# Edits to a minibinder against Wickerhamomyces glutathione S-transferase

The target was glutathione S-transferase from Wickerhamomyces.

Target sequence: MSSTNLDLADPEHPKDLKAPYLKLYSLETPNGQKATLYLKLLGIDYTLRRLDIRTNIQKEPWFIAINPNGRIPTLSDVDAQGKQTILFETGAILLYLGEKYDKERKYYYSLNDEHYWDQIKWLTFQIASHAPYQGQANHFQHYAPEKIEYGIKRYKAETERVFGVYELRLKENNGWLVGDHLNIADIAAFPWVKIYAYNDIDIDQFPHLKAWIEKIKNIDGVQAGLDVK

Starting binder sequence: SLLFLSPEESTEALKEVMRRIMRYLFVQKYGGNGDDDDDDDSDADQTEEEFLEDLKLMLALAESGNPENAKLFAKFLKKVRAVFG

Predicted starting complex, target first:
Amino acid sequence: MSSTNLDLADPEHPKDLKAPYLKLYSLETPNGQKATLYLKLLGIDYTLRRLDIRTNIQKEPWFIAINPNGRIPTLSDVDAQGKQTILFETGAILLYLGEKYDKERKYYYSLNDEHYWDQIKWLTFQIASHAPYQGQANHFQHYAPEKIEYGIKRYKAETERVFGVYELRLKENNGWLVGDHLNIADIAAFPWVKIYAYNDIDIDQFPHLKAWIEKIKNIDGVQAGLDVK
Amino acid sequence: SLLFLSPEESTEALKEVMRRIMRYLFVQKYGGNGDDDDDDDSDADQTEEEFLEDLKLMLALAESGNPENAKLFAKFLKKVRAVFG
Repeated sequence: MSSTNLDLADPEHPKDLKAPYLKLYSLETPNGQKATLYLKLLGIDYTLRRLDIRTNIQKEPWFIAINPNGRIPTLSDVDAQGKQTILFETGAILLYLGEKYDKERKYYYSLNDEHYWDQIKWLTFQIASHAPYQGQANHFQHYAPEKIEYGIKRYKAETERVFGVYELRLKENNGWLVGDHLNIADIAAFPWVKIYAYNDIDIDQFPHLKAWIEKIKNIDGVQAGLDVK
Repeated sequence: SLLFLSPEESTEALKEVMRRIMRYLFVQKYGGNGDDDDDDDSDADQTEEEFLEDLKLMLALAESGNPENAKLFAKFLKKVRAVFG
């Protein structure tokens, strides 16, 4: 047995799904929406394996074998020779899809592009400085088993500060995080920024960010990438 | 019972039920926190039956004649549109 396709551990793996294929383990969480949004904008066929994280299915041994961190989204790419590439972390997924599948570079800057390092910078900002802290804001505001006012205030304030960083960038960079069009840094930030009201954040404080939300909402394919049921 | 709440107690009850309703709607739409690293230590999810009871309570408190509650309810509806629109 030279290699094992880890997707075969999924008890619901489609029996007739043949290489080559893309398989995404996900749900419409803001993190999952980054992947489905980009796949939809690219027009790429893929198999969606919905994992309802409310049931803790992502912690089952079969999924831990695919992604030891036990989280979604997780991407499986199986090529025509049966070689499998597994990616997790939304930044890695977006970079992978961009490099391999955004052939026309519509939303992705290659290493030799003058915008490449701005792309890496703003993508990394989103995954390291924005989403984890807005996630903590969500937790303390809505999911914590007790009300901890300090935690609520701390992480809401940090989320507002991060929105201010985006606001300044969008003002100075003609309405995009990188270059002059929608790109994977915007795709990473948008699903998280658009839920600002869940954190009781007044978006009118951030007029360029507010305009950016509305602009992206109106791009063909965006709504279908956010809601994949 | 609602009949014996002071205006301030009524307002605090409304805020709490609105928080629970918002959480339920968000979890149904987005499947959880949005960054699922927090789901292991979260409260248990509400049932649909609990949600329906919370809706009834919210409407009763909002329609109670307390003007602060009416203001909070209007803000809540705007928040729901912003989160889910």

All structures and binding outcomes below are predictions from computed models of the interface, not measurements.

## Round 1: V27A, K79P and A82I

Swapping in V27A, K79P and A82I was predicted to leave the binder a far weaker binder of the target, and the starting design remained the running best. In that design, V27 in the binder's first helix lay against target R54 and Y143. In its third helix, K79 rested on target A197 and formed a salt bridge with D200, while A82 contacted target Y196.

The edited binder could not be placed reliably on the target, so its new contacts were unknown. Proline lacks the backbone NH that a helix needs for hydrogen bonding, which made K79P a plausible cause. However, V27A also removed hydrophobic surface and A82I added bulk, and the three effects could not be separated.

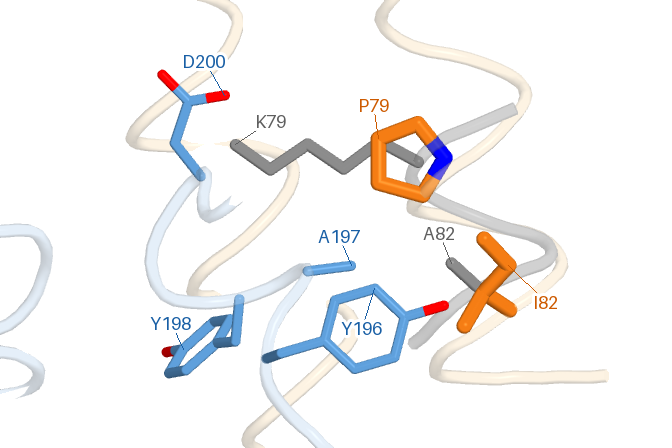
Binder edits A82I and K79P near target Y196, A197, Y198 and D200, with old side chains in gray, new ones in orange and target residues in blue. Here and below, any dashes link polar atoms that lie close in one sampled model; only those that persist from model to model count as bonds in the text.

## Round 2: V83L

The predicted outcome of V83L was a gain in binding to the target, and this variant became the running best. V83, near the end of the binder's third helix, had contacted target A197 and Y198. Leucine kept both contacts and also reached target I195. Its additional carbon probably let it cover more of this largely hydrophobic patch, which F26 from the binder's first helix also occupied.

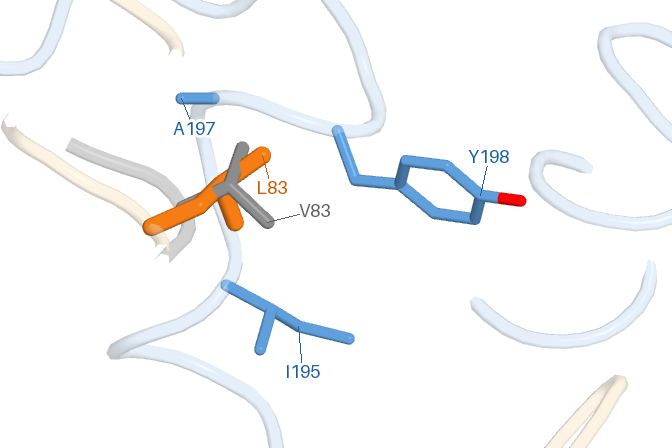
Binder edit V83L beside target I195, A197 and Y198.

## Round 3: D43E

For this binder, D43E was predicted to be binding-neutral, and it was not carried forward. D43, in the long acidic loop after the binder's first helix, made a backbone-to-backbone hydrogen bond with target Y143 and leaned against target P145. Glutamate preserved the hydrogen bond but lost the P145 contact. A bond between main chains can survive a change of side chain, and the charge was also conserved, which may explain the tolerance.

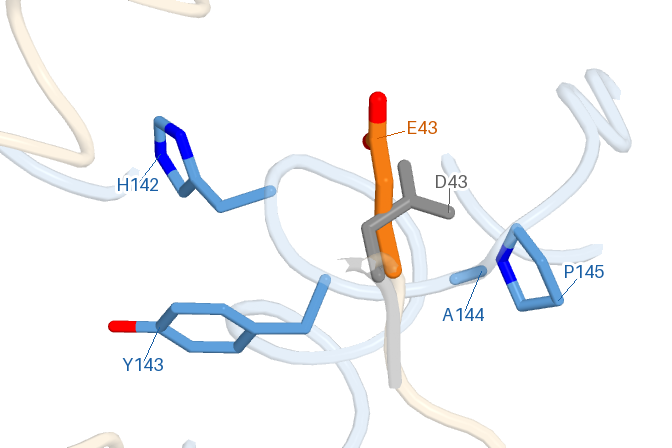
Binder edit D43E alongside target H142, Y143, A144 and P145.

## Round 4: L83F

Relative to the running best, L83F was predicted to be highly detrimental to binding the target, and leucine was retained. Whereas L83 touched target I195, A197 and Y198, phenylalanine contacted only Y198. A new hydrogen bond from the backbone of binder G85 to target K217 did not make up the difference.

The series at this position suggested a narrow preference for size and shape. Valine appeared too short to span the patch, leucine fitted it, and the rigid aromatic ring seemed unable to settle into the same space.

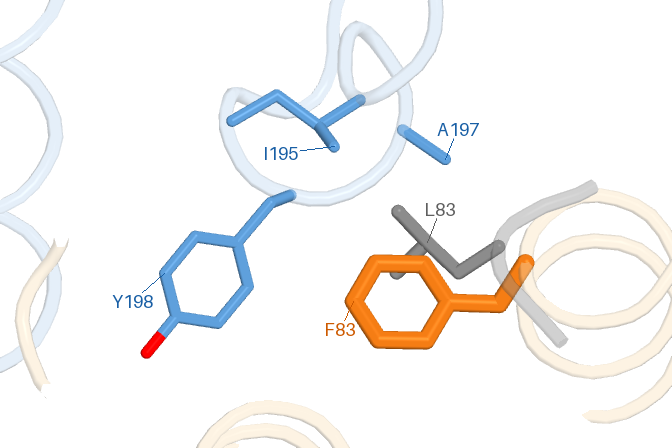
Binder edit L83F beside target I195, A197 and Y198.

## Round 5: R19H, F26I and K79A

Swapping in R19H, F26I and K79A was predicted to weaken binding greatly, and the running best was unchanged. In the binder's first helix, R19 had donated a hydrogen bond to the backbone of target H142, and F26 had nestled against target I195 and Y198. Binder K79 had contacted target A197 and paired with D200.

Modeling gave no dependable arrangement for the edited complex. Histidine has less reach than arginine, isoleucine lacks an aromatic face, and alanine cannot form a salt bridge. This round alone could not show which of these differences mattered.

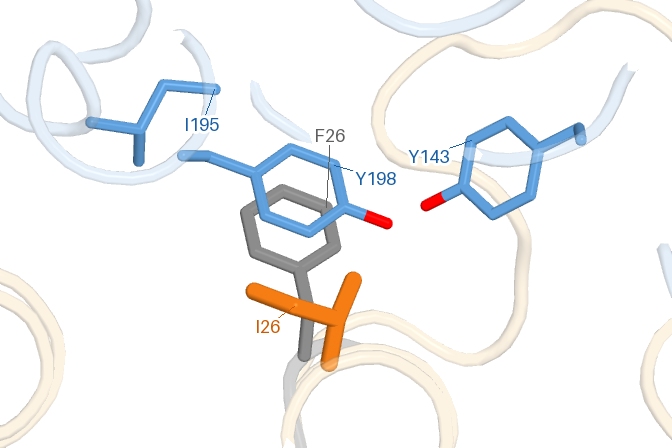
Binder edit F26I with target Y143, I195 and Y198.

## Round 6: G31P

The computed outcome of G31P was a loss of binding to the target, so glycine was kept. G31, at the start of the binder's long loop, only grazed target L27, T29, I53 and R54. Proline made firmer contact with target L27 and E28. Elsewhere, binder Y30 gained a hydrogen bond to target K194, and binder D45 gained a salt bridge with target R54.

However, Y30 lost its backbone-to-backbone hydrogen bond with target T29, and binder A82 lost contact with target Y196. Glycine can adopt backbone angles that proline cannot, so the edit may have distorted the exit from the helix at a cost greater than the value of the added contacts.

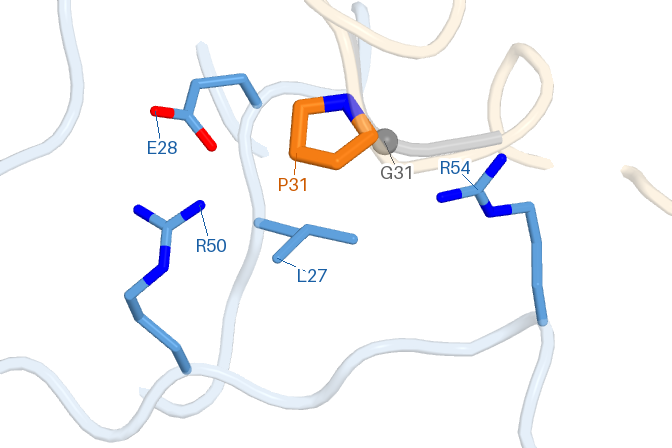
Binder edit G31P near target L27, E28, R50 and R54.

## Round 7: D37V

For this binder, D37V was binding-neutral in the predictions and was not adopted. D37, in the binder's acidic loop, had lain against target R71 and formed a salt bridge with it. Valine gave up that pairing and contacted target H139 instead. Binder V27 gained contact with target Y143 and binder D45 paired with target R54, while binder A82 moved off target Y196. The gains and losses may have balanced, suggesting that the loop could meet the target in more than one way.

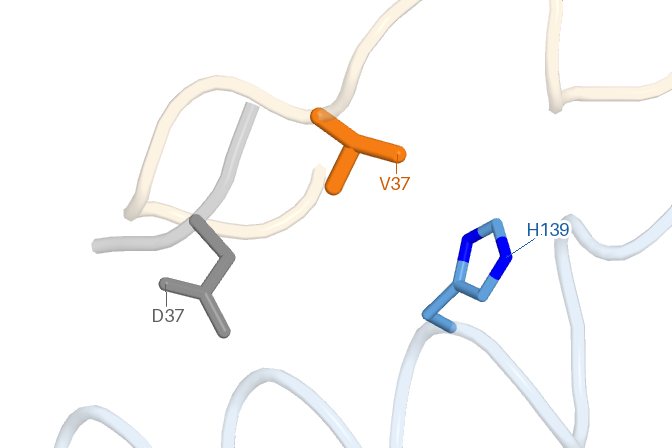
Binder edit D37V near target H139, with the old binder superimposed on the new pose.

## Round 8: S42Q, D43E and A82V

Relative to the running best, the combination of S42Q, D43E and A82V was predicted to be beneficial for binding the target, and all three edits were carried forward. In the binder's loop, Q42 lay against target Y143 as serine had. E43 again kept the backbone hydrogen bond with Y143 and lost contact with target P145. In the third helix, V82 retained alanine's contact with target Y196 and added one with A197.

Valine may have extended the hydrophobic contact next to binder L83, and the longer glutamine may have covered the tyrosine better. D43E had been neutral alone, which pointed toward the other two edits or a joint effect, but no single edit could be credited.

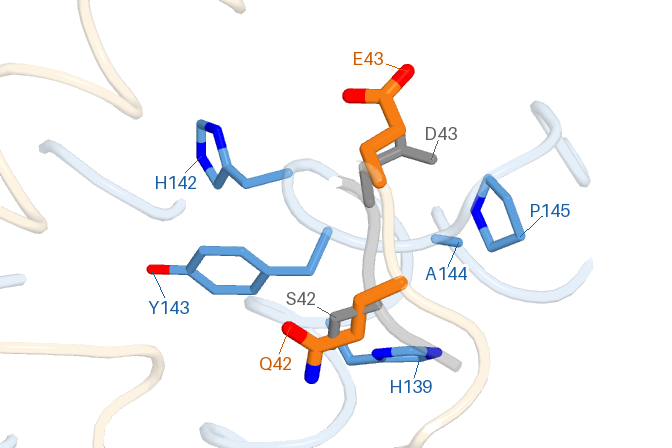
Binder edits D43E and S42Q near target H139, H142, Y143, A144 and P145.

## Round 9: L2V

Swapping in L2V was predicted to leave the binder an equally good binder of the target, and the edit was not kept. Position 2 lay in the binder's N-terminal loop, where neither leucine nor valine made lasting contact with the target. Shortening a hydrophobic side chain there evidently had little bearing on the interface.

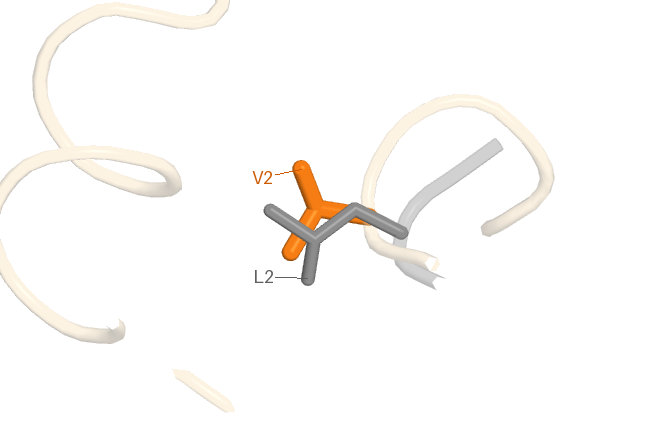
Binder edit L2V, with no target residue close enough to be drawn.

## Round 10: R23Y

The modeled outcome of R23Y was a loss of binding to the target, and arginine was retained. R23, in the binder's first helix, donated a hydrogen bond to the backbone of target H142 and lay along target Y143. Tyrosine contacted both residues but did not make the hydrogen bond. Arginine's long, flexible side chain suits an exposed backbone carbonyl, and the contact offered by a ring was apparently a poor substitute for that polar interaction.

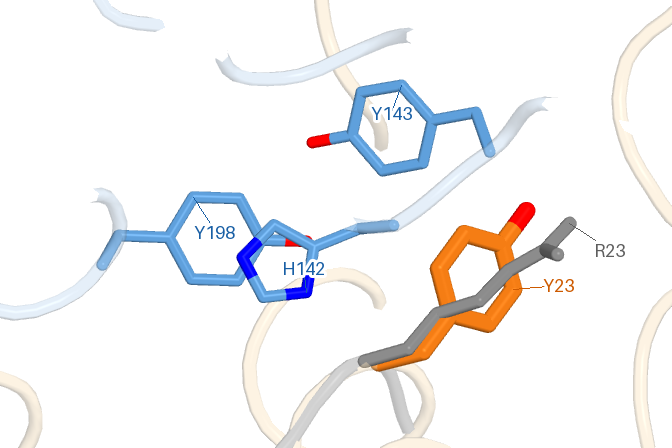
Binder edit R23Y beside target H142, Y143 and Y198.

## Round 11: P7L

For this binder, P7L was computed to be binding-neutral, and the running best stayed as it was. Neither proline nor leucine engaged the target from this position at the start of the binder's first helix. Proline is generally well tolerated in the first turn of a helix, so replacing it probably offered little structural benefit either.

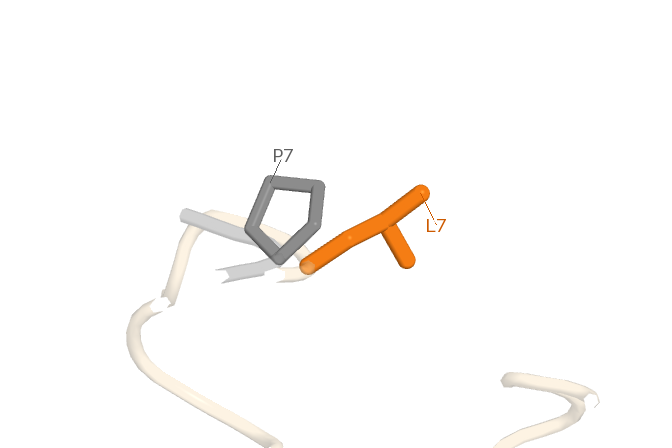
Binder edit P7L, with no target residue near enough to be shown.

## Round 12: F26I

Relative to the running best, F26I alone was predicted to be severely detrimental to binding the target, and it was discarded. Binder F26 had rested against target I195 and Y198, whereas the isoleucine variant yielded no trustworthy model of the complex.

Hydrophobicity alone therefore seemed insufficient at this position. The shorter, β-branched isoleucine probably could not replace the reach and flat surface of the ring. This edit could by itself account for the result of round 5, although the running best had changed since then.

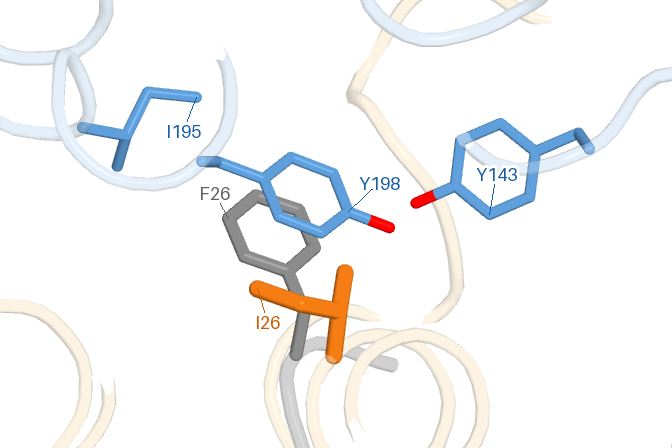
Binder edit F26I near target Y143, I195 and Y198.

## Round 13: K79A

Swapping in K79A was predicted to leave the binder a stronger binder of the target, and this variant became the running best. K79 had contacted target A197 and formed the salt bridge with target D200, while alanine only brushed A197. Binder K75, one helical turn earlier, took over the pairing with D200. In the loop, binder D36 gained a hydrogen bond and close contact with target H139.

Removing the long side chain may have let the third helix sit more comfortably without leaving D200 unpaired. Alanine also favors a helix, unlike the proline tried in round 1. The result suggested that K79A had not caused the predicted loss in round 5.

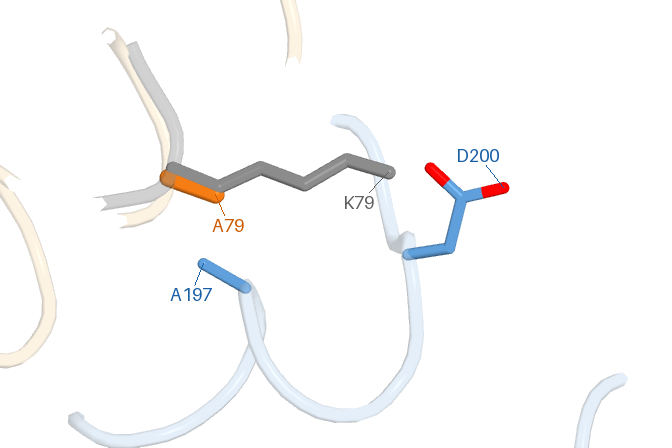
Binder edit K79A beside target A197 and D200.

## Round 14: E53A

The predicted outcome of E53A was no real change in binding to the target, and the edit was not carried forward. Position 53, in the binder's second helix, had no consistent contact with the target as either glutamate or alanine. Elsewhere, binder D36 lost its interactions with target H139, and binder D37 lost its salt bridge with target R71. The contacts did not explain these distant changes, but the neutral result suggested that those loop interactions were dispensable.

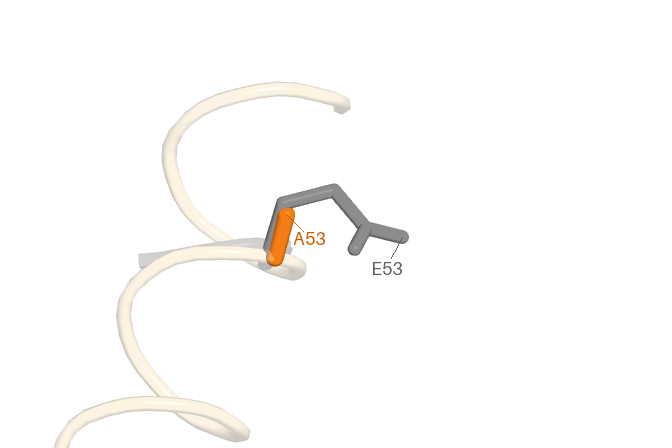
Binder edit E53A, with no target residue within drawing range.

## Round 15: K75R

For this binder, K75R was expected to be binding-neutral, and lysine was kept. From the binder's third helix, both lysine and arginine formed a salt bridge with target D200. Either long, positively charged side chain appeared able to reach the carboxylate, and arginine's additional hydrogen-bond donors brought no evident advantage.

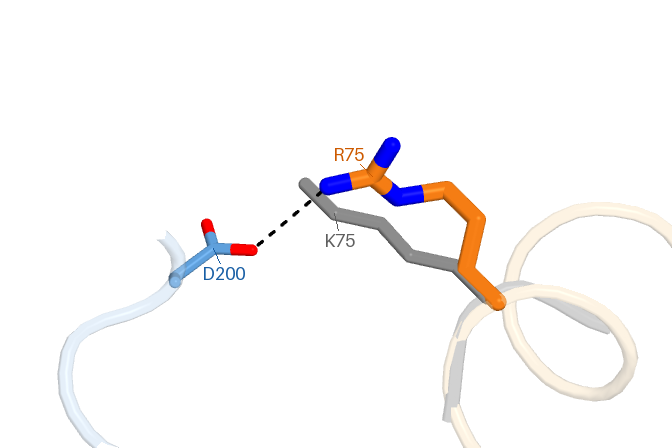
Binder edit K75R with target D200.

## The final design

The best design overall was the one from round 13, carrying S42Q, D43E, K79A, A82V and V83L. Its interface was modeled with confidence, and it was predicted to bind far better than the starting design.

Final binder sequence: SLLFLSPEESTEALKEVMRRIMRYLFVQKYGGNGDDDDDDDQEADQTEEEFLEDLKLMLALAESGNPENAKLFAKFLKAVRVLFG

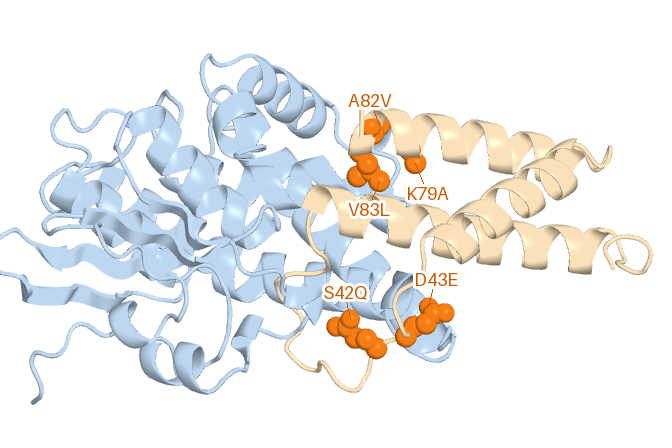
The whole final complex, with the target in pale blue, the binder in pale orange and the side chains that differ from the start as orange spheres.

## What the predictions favored for this target

The predictions favored closely fitted hydrophobic side chains on the target's I195 to Y198 patch. Binder position 26 did best with phenylalanine, and position 83 with leucine rather than valine or phenylalanine. Binder M22 and Y30 also contacted the patch but were never varied. Valine at position 82 extended the coverage, although it was tested only alongside other edits.

At target H142 and Y143, the models favored hydrogen bonds to the backbone. These came from binder R19, R23 and the main chain of position 43, which accepted either aspartate or glutamate. Target D200 was served equally well by lysine or arginine at binder position 75, with alanine preferred to lysine at position 79. The acidic loop's contacts with target R71 and H139 appeared interchangeable, and the edits at binder positions 2, 7 and 53 offered no predicted gain.

The single edits to avoid were isoleucine at binder position 26, phenylalanine at 83, tyrosine at 23 and proline at 31. The last two showed that added side-chain contact could still lower predicted binding when a hydrogen bond to the target's backbone was lost along the way.